Interviewer: The starting design is a 66-residue minibinder against a GNAT family acetyltransferase from Sphingomonadales.

Target sequence: MNALPAGYELTFERIDAVAAHAYLTRSYWSAGIPLATVERALANSLAVAVWHEDAQVALARVVTDRATFAYLADVYVLEDHRGRGLSKAMVQALHDHADLQGLRRWSLFTLDAQSLYASLGWQPLAHPERAMERHFPDVYR

Starting binder: QKFKFSDIDFSGLSKEEIDELAIIMAEIYQKIQQLPSSIDKKLLRSYREDFKEGFYNFFKYYEKNQ

The two are predicted to dock like this:
Amino acid sequence: MNALPAGYELTFERIDAVAAHAYLTRSYWSAGIPLATVERALANSLAVAVWHEDAQVALARVVTDRATFAYLADVYVLEDHRGRGLSKAMVQALHDHADLQGLRRWSLFTLDAQSLYASLGWQPLAHPERAMERHFPDVYR
Amino acid sequence: QKFKFSDIDFSGLSKEEIDELAIIMAEIYQKIQQLPSSIDKKLLRSYREDFKEGFYNFFKYYEKNQ
């Protein structure tokens, strides 16, 4: 399905790390993340961006071994570009990516986008009691 | 002899001033990415390129000196 509105281009080949940093370092989930950390994260991820008029206006990335799992992270759309299906298009492009077929598990955390991901076939954890984490919320301070 | 944002020297700022500037710089770059389409596209592209280089240089300097 070719779902992007006119003027938007989805690409895996052109990722602006400076734009990603400007957004992520101000986000609630990555406040204070250094540019060098964003660069390293993108270099070790499969990332997709949406461009509009020569600016990156949206990003999503997966951390993955391209064989068994993917962790979806850093999905954002700049405020003036929201409500146009860009997040859905990016996640669908990741789902359809040739290197990401046959994975046993895709995972994410979201504050409030459960309905978006449900529309794309994601479900709440069947067994949340089996999930564990080591969390370091102050790592960028 | 046009002033380039990427040429700004930040070495005279205090720790507190540069920390505050880092917040402001990230916000400014994000807002530049959202400038309205009615702005001359060649001019807008030129500003984005200069500011991208300047923001990259600033954050490399900032992080090196933490």
């Amino acid at each position: 399905m070719n779902a992007l509105p006119a003027g938007y281009e989805l690409t895996f080949e052109r990722i602006d790390a400076v734009a990603a940093h400007a957004y992520l370092t101000r986000s609630y989930w990555s406040a204070g993340i250094p540019l060098a950390t964003v660069e390293r994260a993108l270099a070790n991820s499969l990332a997709v961006a949406v461009w509009h008029e020569d600016a990156q206006v949206a990003l999503a990335r997966v951390v993955t071994d391209r064989a068994t799992f993917a962790y979806l992270a850093d999905v954002y759309v700049l405020e003036d570009h929201r409500g146009r299906g860009l997040s859905k298009a990016m996640v669908q492009a990741l789902h359809d990516h040739a290197d990401l077929q046959g994975l046993r598990r895709w995972s994410l955390f979201t504050l409030d986008a459960q309905s978006l991901y449900a529309s794309l076939g994601w479900q709440p954890l069947a067994h949340p009691e089996r999930a564990m984490e080591r969390h370091f919320p102050d790592v960028y301070r | 002899q046009k002033f380039k944002f990427s040429d700004i020297d930040f070495s005279g700022l205090s720790k507190e001033e540069i920390d505050e500037l880092a917040i402001i710089m990230a916000e400014i770059y994000q807002k530049i990415q959202q400038l309205p389409s009615s702005i001359d596209k060649k001019l807008l592209r030129s500003y984005r390129e200069d500011f991208k280089e300047g923001f990259y240089n600033f954050f490399k300097y900032y992080e090196k000196n933490q």

How does it sit?

Designer: Every structure and binding effect here is computed rather than measured. On the binder's first helix, Y29 lies against target V18, A19 and A22, while Q30 and Q34 reach target L78. On the second, K41, R45 and K52 pair with target E53, D54 and D16, and Y56, F59, K60 and E63 gather around target L35.

Interviewer: Is S37Y, in the binder's loop, harmful or helpful to the complex?

Designer: Neither; it is predicted to be roughly neutral. Serine only grazes target E53, whereas tyrosine packs against and hydrogen-bonds to E53 and D54. The added contacts bring no clear gain, so serine stays.

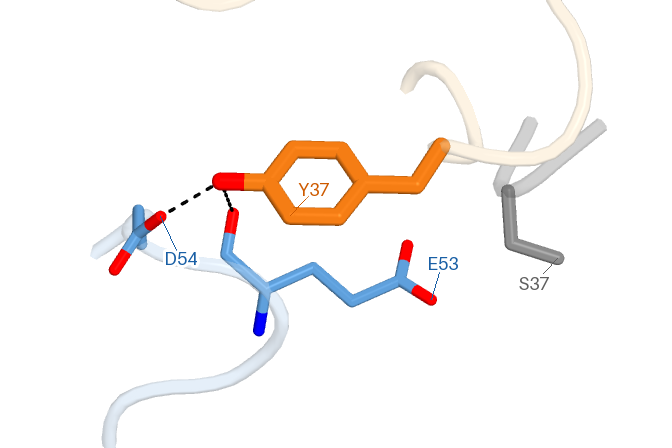
S37Y beside target E53 and D54, with the old side chain gray, the new one orange and target residues blue. Each close-up shows one of several predicted models, with close polar atoms joined by dashes; a bond that most other predictions lack is treated as absent in the text.

Interviewer: Does the binder hold the target better with K41L, in the second helix?

Designer: No, predicted binding is worse. Lysine forms a salt bridge with target E53, and the leucine variant cannot be placed reliably. Losing that charge pair is a plausible cause.

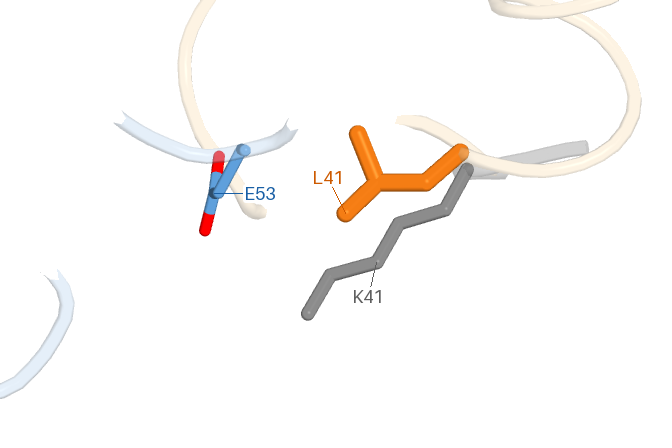
K41L with target E53.

Interviewer: Could F55Y, further along that helix, boost affinity?

Designer: Yes, it is predicted to. Phenylalanine just brushes target V18. Tyrosine settles against V18, H21 and A22 and hydrogen-bonds to H21, so its hydroxyl may anchor the ring. Elsewhere, binder A26 gains contact with target A22, while binder K52 and Y56 lose some packing. This becomes the best design so far.

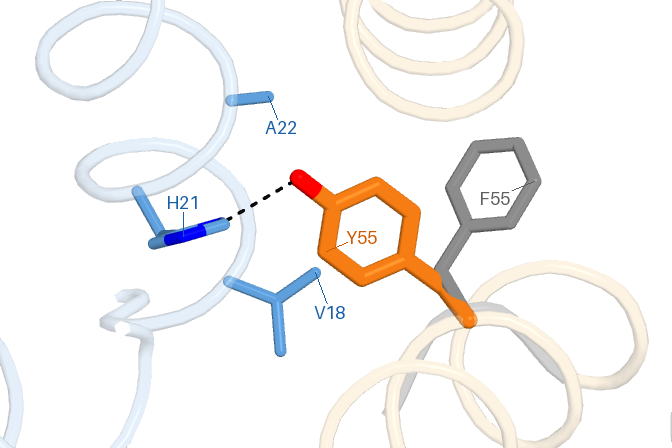
F55Y with target V18, H21 and A22.

Interviewer: Could K52Y, a turn earlier, weaken the interaction?

Designer: Yes, it is expected to. Both side chains touch target V18, but tyrosine cannot replace lysine's salt bridge to D16, and binder Y29 loses its hydrogen bond to that aspartate too. The acid seems to favor a positive partner, and lysine stays.

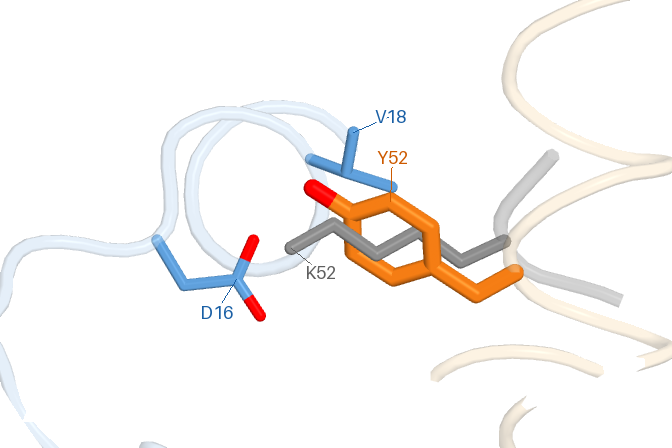
K52Y with target D16 and V18.

Interviewer: Does L35N, in the binder's loop, help or harm?

Designer: It harms predicted binding. Leucine hardly reaches target E53, and asparagine makes no lasting contact, so the interface explains little. Leucine may help shape the loop.

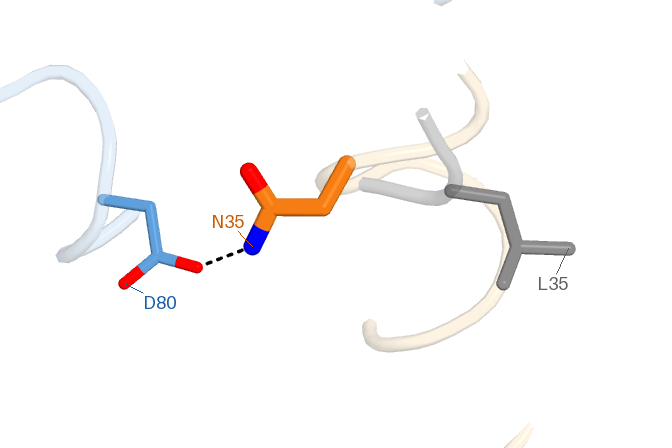
Binder swap L35N with target D80.

Interviewer: Is binding better with A26P, in the first helix?

Designer: Yes, the prediction is better. Alanine rests on target A22 and R26; proline keeps both and adds T25. Proline often disrupts helices, but here its compact ring may fill the space more snugly. It joins F55Y in the best design so far.

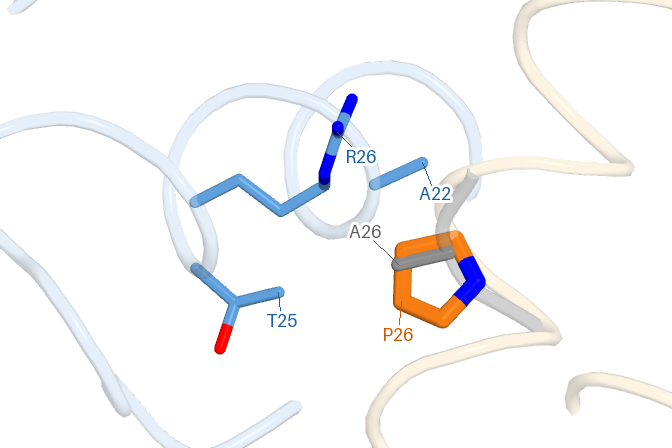
A26P with target A22, T25 and R26.

Interviewer: Could E49K, in the second helix, raise affinity?

Designer: No, computed binding stays level. Neither residue engages the target steadily, which may be why reversing the charge matters so little. The swap is not kept.

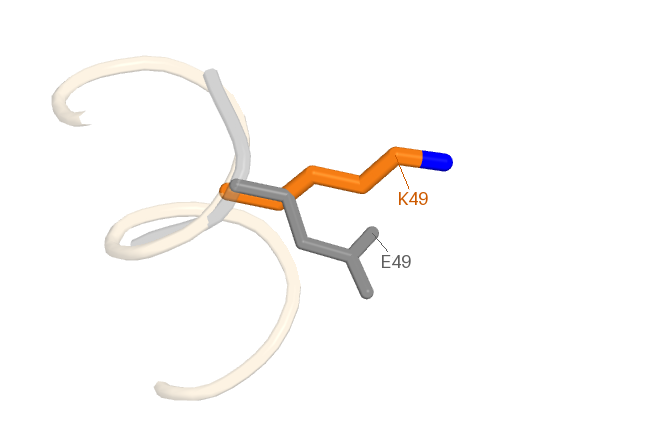
E49K, with no target residue near enough to draw.

Interviewer: Could Q30Y, in the first helix, loosen the complex?

Designer: Unlikely; binding is predicted to stay similar. Glutamine hydrogen-bonds to target R26 and touches L78. Tyrosine keeps L78 but exchanges the R26 bond for packing on Y23 and a bond to the E79 backbone. The trade looks even, and glutamine remains.

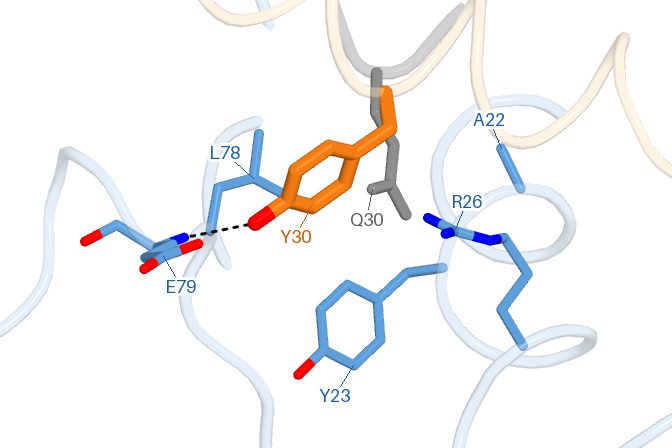
Q30Y with target A22, Y23, R26, L78 and E79.

Interviewer: Is Y55S+K60L, both in the second helix, helpful or harmful?

Designer: Very harmful, by prediction. Serine loses tyrosine's packing and hydrogen bonds at target H21 and A22, and scarcely reaches V18. Leucine gives up lysine's salt bridge to target E39, and binder Q33 loses its hold on target A19 and Q56. I suspect the missing ring, but this variant cannot separate the swaps.

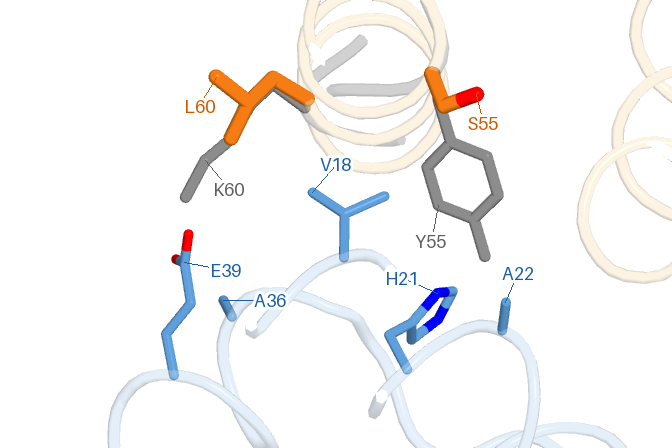
Y55S+K60L with target V18, H21, A22, A36 and E39.

Interviewer: Does it bind better with S37Q+F59W, in the loop and second helix?

Designer: No, it is modelled as worse. In the best design so far, S37 hydrogen-bonds to target E53 through both backbone and side chain. Glutamine keeps the backbone bond, but its side chain bonds to D54. Tryptophan covers target H21 and L35 as phenylalanine does, while binder Y55 loses its bond to the target A22 backbone. The larger ring may nudge Y55, though either swap could be responsible.

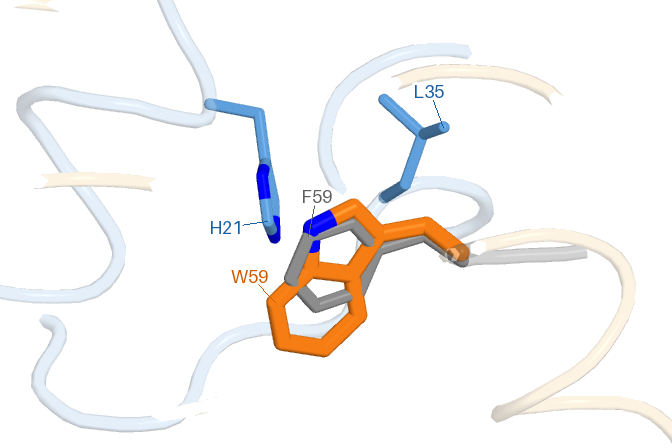
F59W with target H21 and L35.

Interviewer: Could K60R strengthen binding?

Designer: No, it is expected to stay level. Arginine keeps the positive charge but loses the salt bridge to target E39 and finds no steady replacement. That suggests the bridge contributes little. Lysine stays.

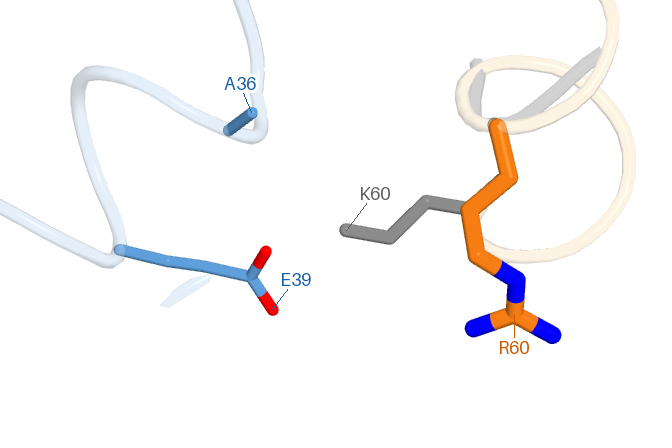
K60R with target A36 and E39.

Interviewer: Could K60E+E63K, near the binder's C-terminus, weaken the interaction?

Designer: Yes, the prediction is weaker. Neither new residue holds on to the target. The bridge to target E39 goes, along with binder E63's packing on target P34 and L35 and its hydrogen bonds to the L35 and A36 backbone. Binder Q33 also loses contacts. Glutamate can accept bonds from backbone amides at the start of a helix, as lysine's side chain cannot. Given K60R, losing E63 may matter more, although that swap is not isolated.

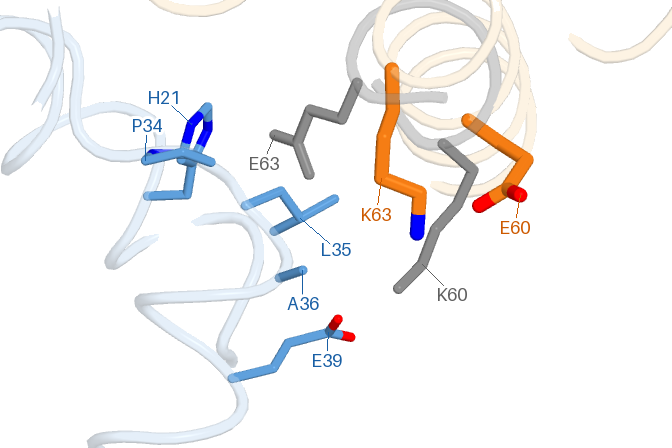
K60E+E63K with target P34, L35, A36 and E39.

Interviewer: Does E20K+Q33L, in the first helix, harm or help?

Designer: It helps predicted binding. Binder position 20 has no stable target contact either way. At 33, glutamine touches target A19 and hydrogen-bonds to the Q56 backbone; leucine drops that bond and nestles among A19, A55 and L78. Matching this nonpolar patch is the likelier explanation, though the swaps come as a pair. Both enter the best design so far.

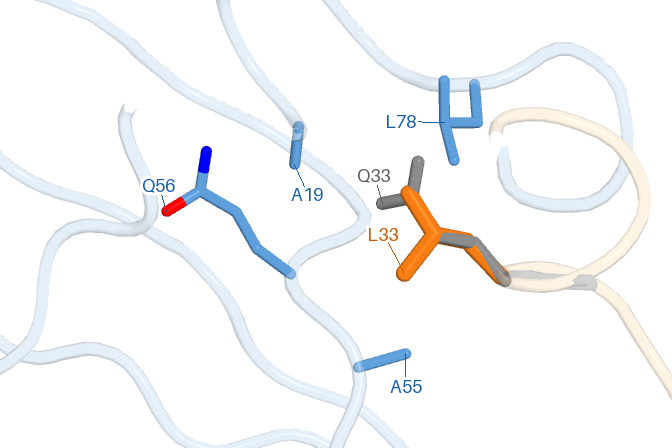
Q33L with target A19, A55, Q56 and L78.

Interviewer: Is the target bound better with E27F, in the same helix?

Designer: No, computed binding is about the same. Glutamate and phenylalanine both lean on target R26, and the ring finds no additional partner. Glutamate is retained.

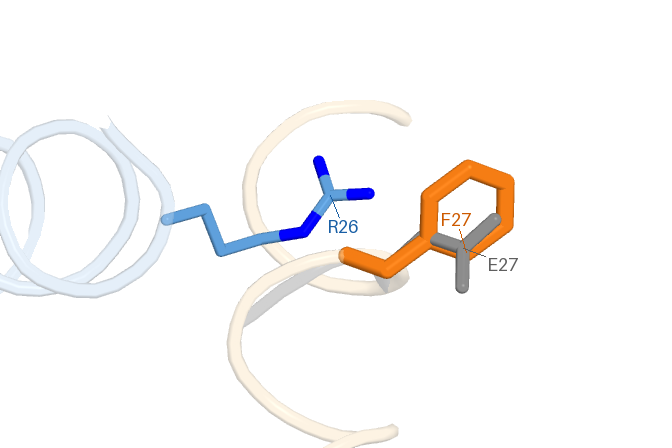
E27F with target R26.

Interviewer: Could K52R boost affinity?

Designer: No, predicted affinity holds level, so lysine stays. Arginine preserves the salt bridge to target D16 and the packing on V18. Binder Y29 loses its bond to target D16, just as with K52Y, which points to the lost salt bridge as that earlier variant's problem.

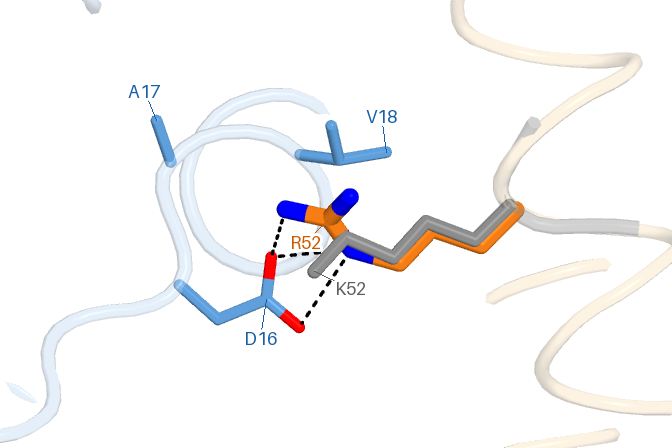
K52R with target D16, A17 and V18.

Interviewer: Could Y55P weaken the complex?

Designer: Yes, the predicted loss is large. Proline removes the aromatic ring and hydroxyl that engage target V18, H21 and A22, and it may distort the second helix. The variant has no dependable placement, so its contacts are uncertain.

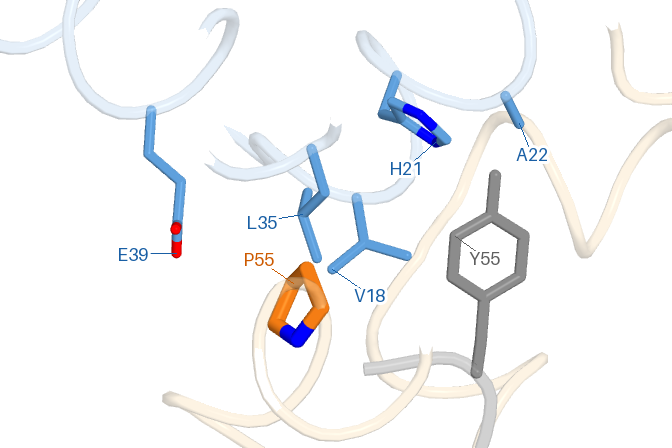
Y55P laid onto the earlier design's pose, with target V18, H21, A22, L35 and E39.

Interviewer: Is E27L harmful or helpful?

Designer: Neither, in the prediction, and it is not kept. Leucine lies against target R26, as glutamate and phenylalanine do. This contact apparently does not depend on a negative charge.

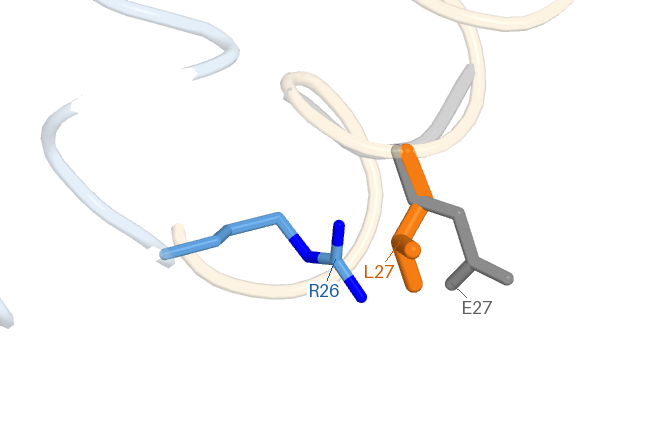
E27L with target R26.

Interviewer: Does L35I, in the binder's loop, improve binding?

Designer: No, it is modelled as about the same, so leucine stays. Both residues only skim target E53. Since isoleucine is tolerated and asparagine is not, the binder's own fold may favor a hydrophobic residue here.

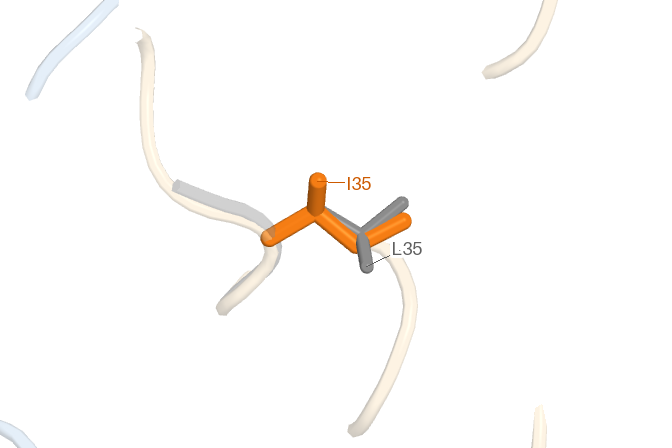
Binder swap L35I, with no target residue near enough to draw.

Interviewer: Could L33K+R48Y, one swap in each helix, increase affinity?

Designer: No, predicted binding falls sharply. Lysine keeps target A55 but loses A19 and L78. Tyrosine forfeits arginine's hydrogen bond to the target E53 backbone and merely brushes D16 and D54. Binder Q34 also loses contacts with target L78 and D80, and binder S37 its backbone bond to target E53. A charge on the nonpolar patch could be costly, but either swap may contribute.

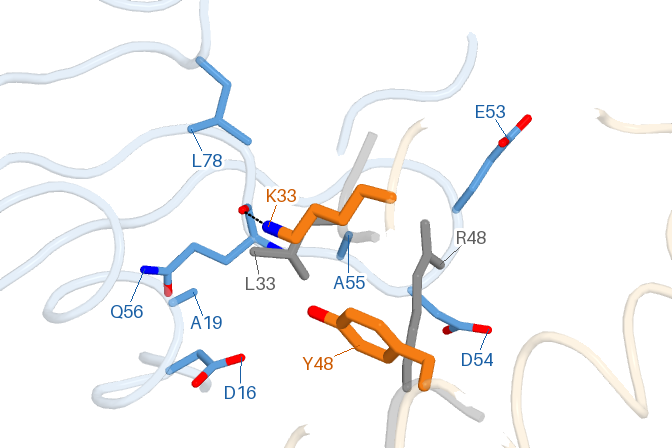
L33K+R48Y with target D16, A19, E53, D54, A55 and L78.

Interviewer: Which design comes out best overall?

Designer: The one carrying E20K+A26P+Q33L+F55Y. It is predicted to bind far better than the start, with a confidently modelled interface.

Final binder: QKFKFSDIDFSGLSKEEIDKLAIIMPEIYQKILQLPSSIDKKLLRSYREDFKEGYYNFFKYYEKNQ

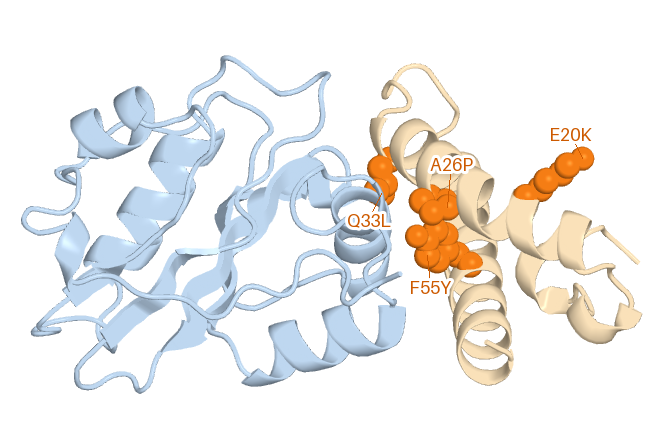
The whole final complex, with the target pale blue, the binder pale orange and side chains that differ from the start as orange spheres.

Interviewer: What does this target want from a binder?

Designer: The predictions favor close packing along the target helix from V18 to R26. That means tyrosine at binder position 55, to pack and hydrogen-bond at target H21 and A22, and a compact proline at binder position 26. Binder Y29 covers the same helix, though it is never varied. Leucine at binder position 33 appears to suit target A19, A55 and L78.

Around that core, they favor lysine or arginine at binder position 52 for target D16, and keeping binder F59 and E63 beside target L35. Binder K41 is also worth keeping, although its salt bridge is absent from the final interface, as is a hydrophobic residue at binder position 35. Binder positions 27, 30, 37, 49 and 60 tolerate the single swaps tried, without gain.

They argue against serine or proline at binder position 55, removing the positive charge at 41 or 52, and, on paired evidence only, lysine at 33 or 63. Extra contacts alone are not enough: the predicted gains come with modest changes that appear to fit the central patch more closely.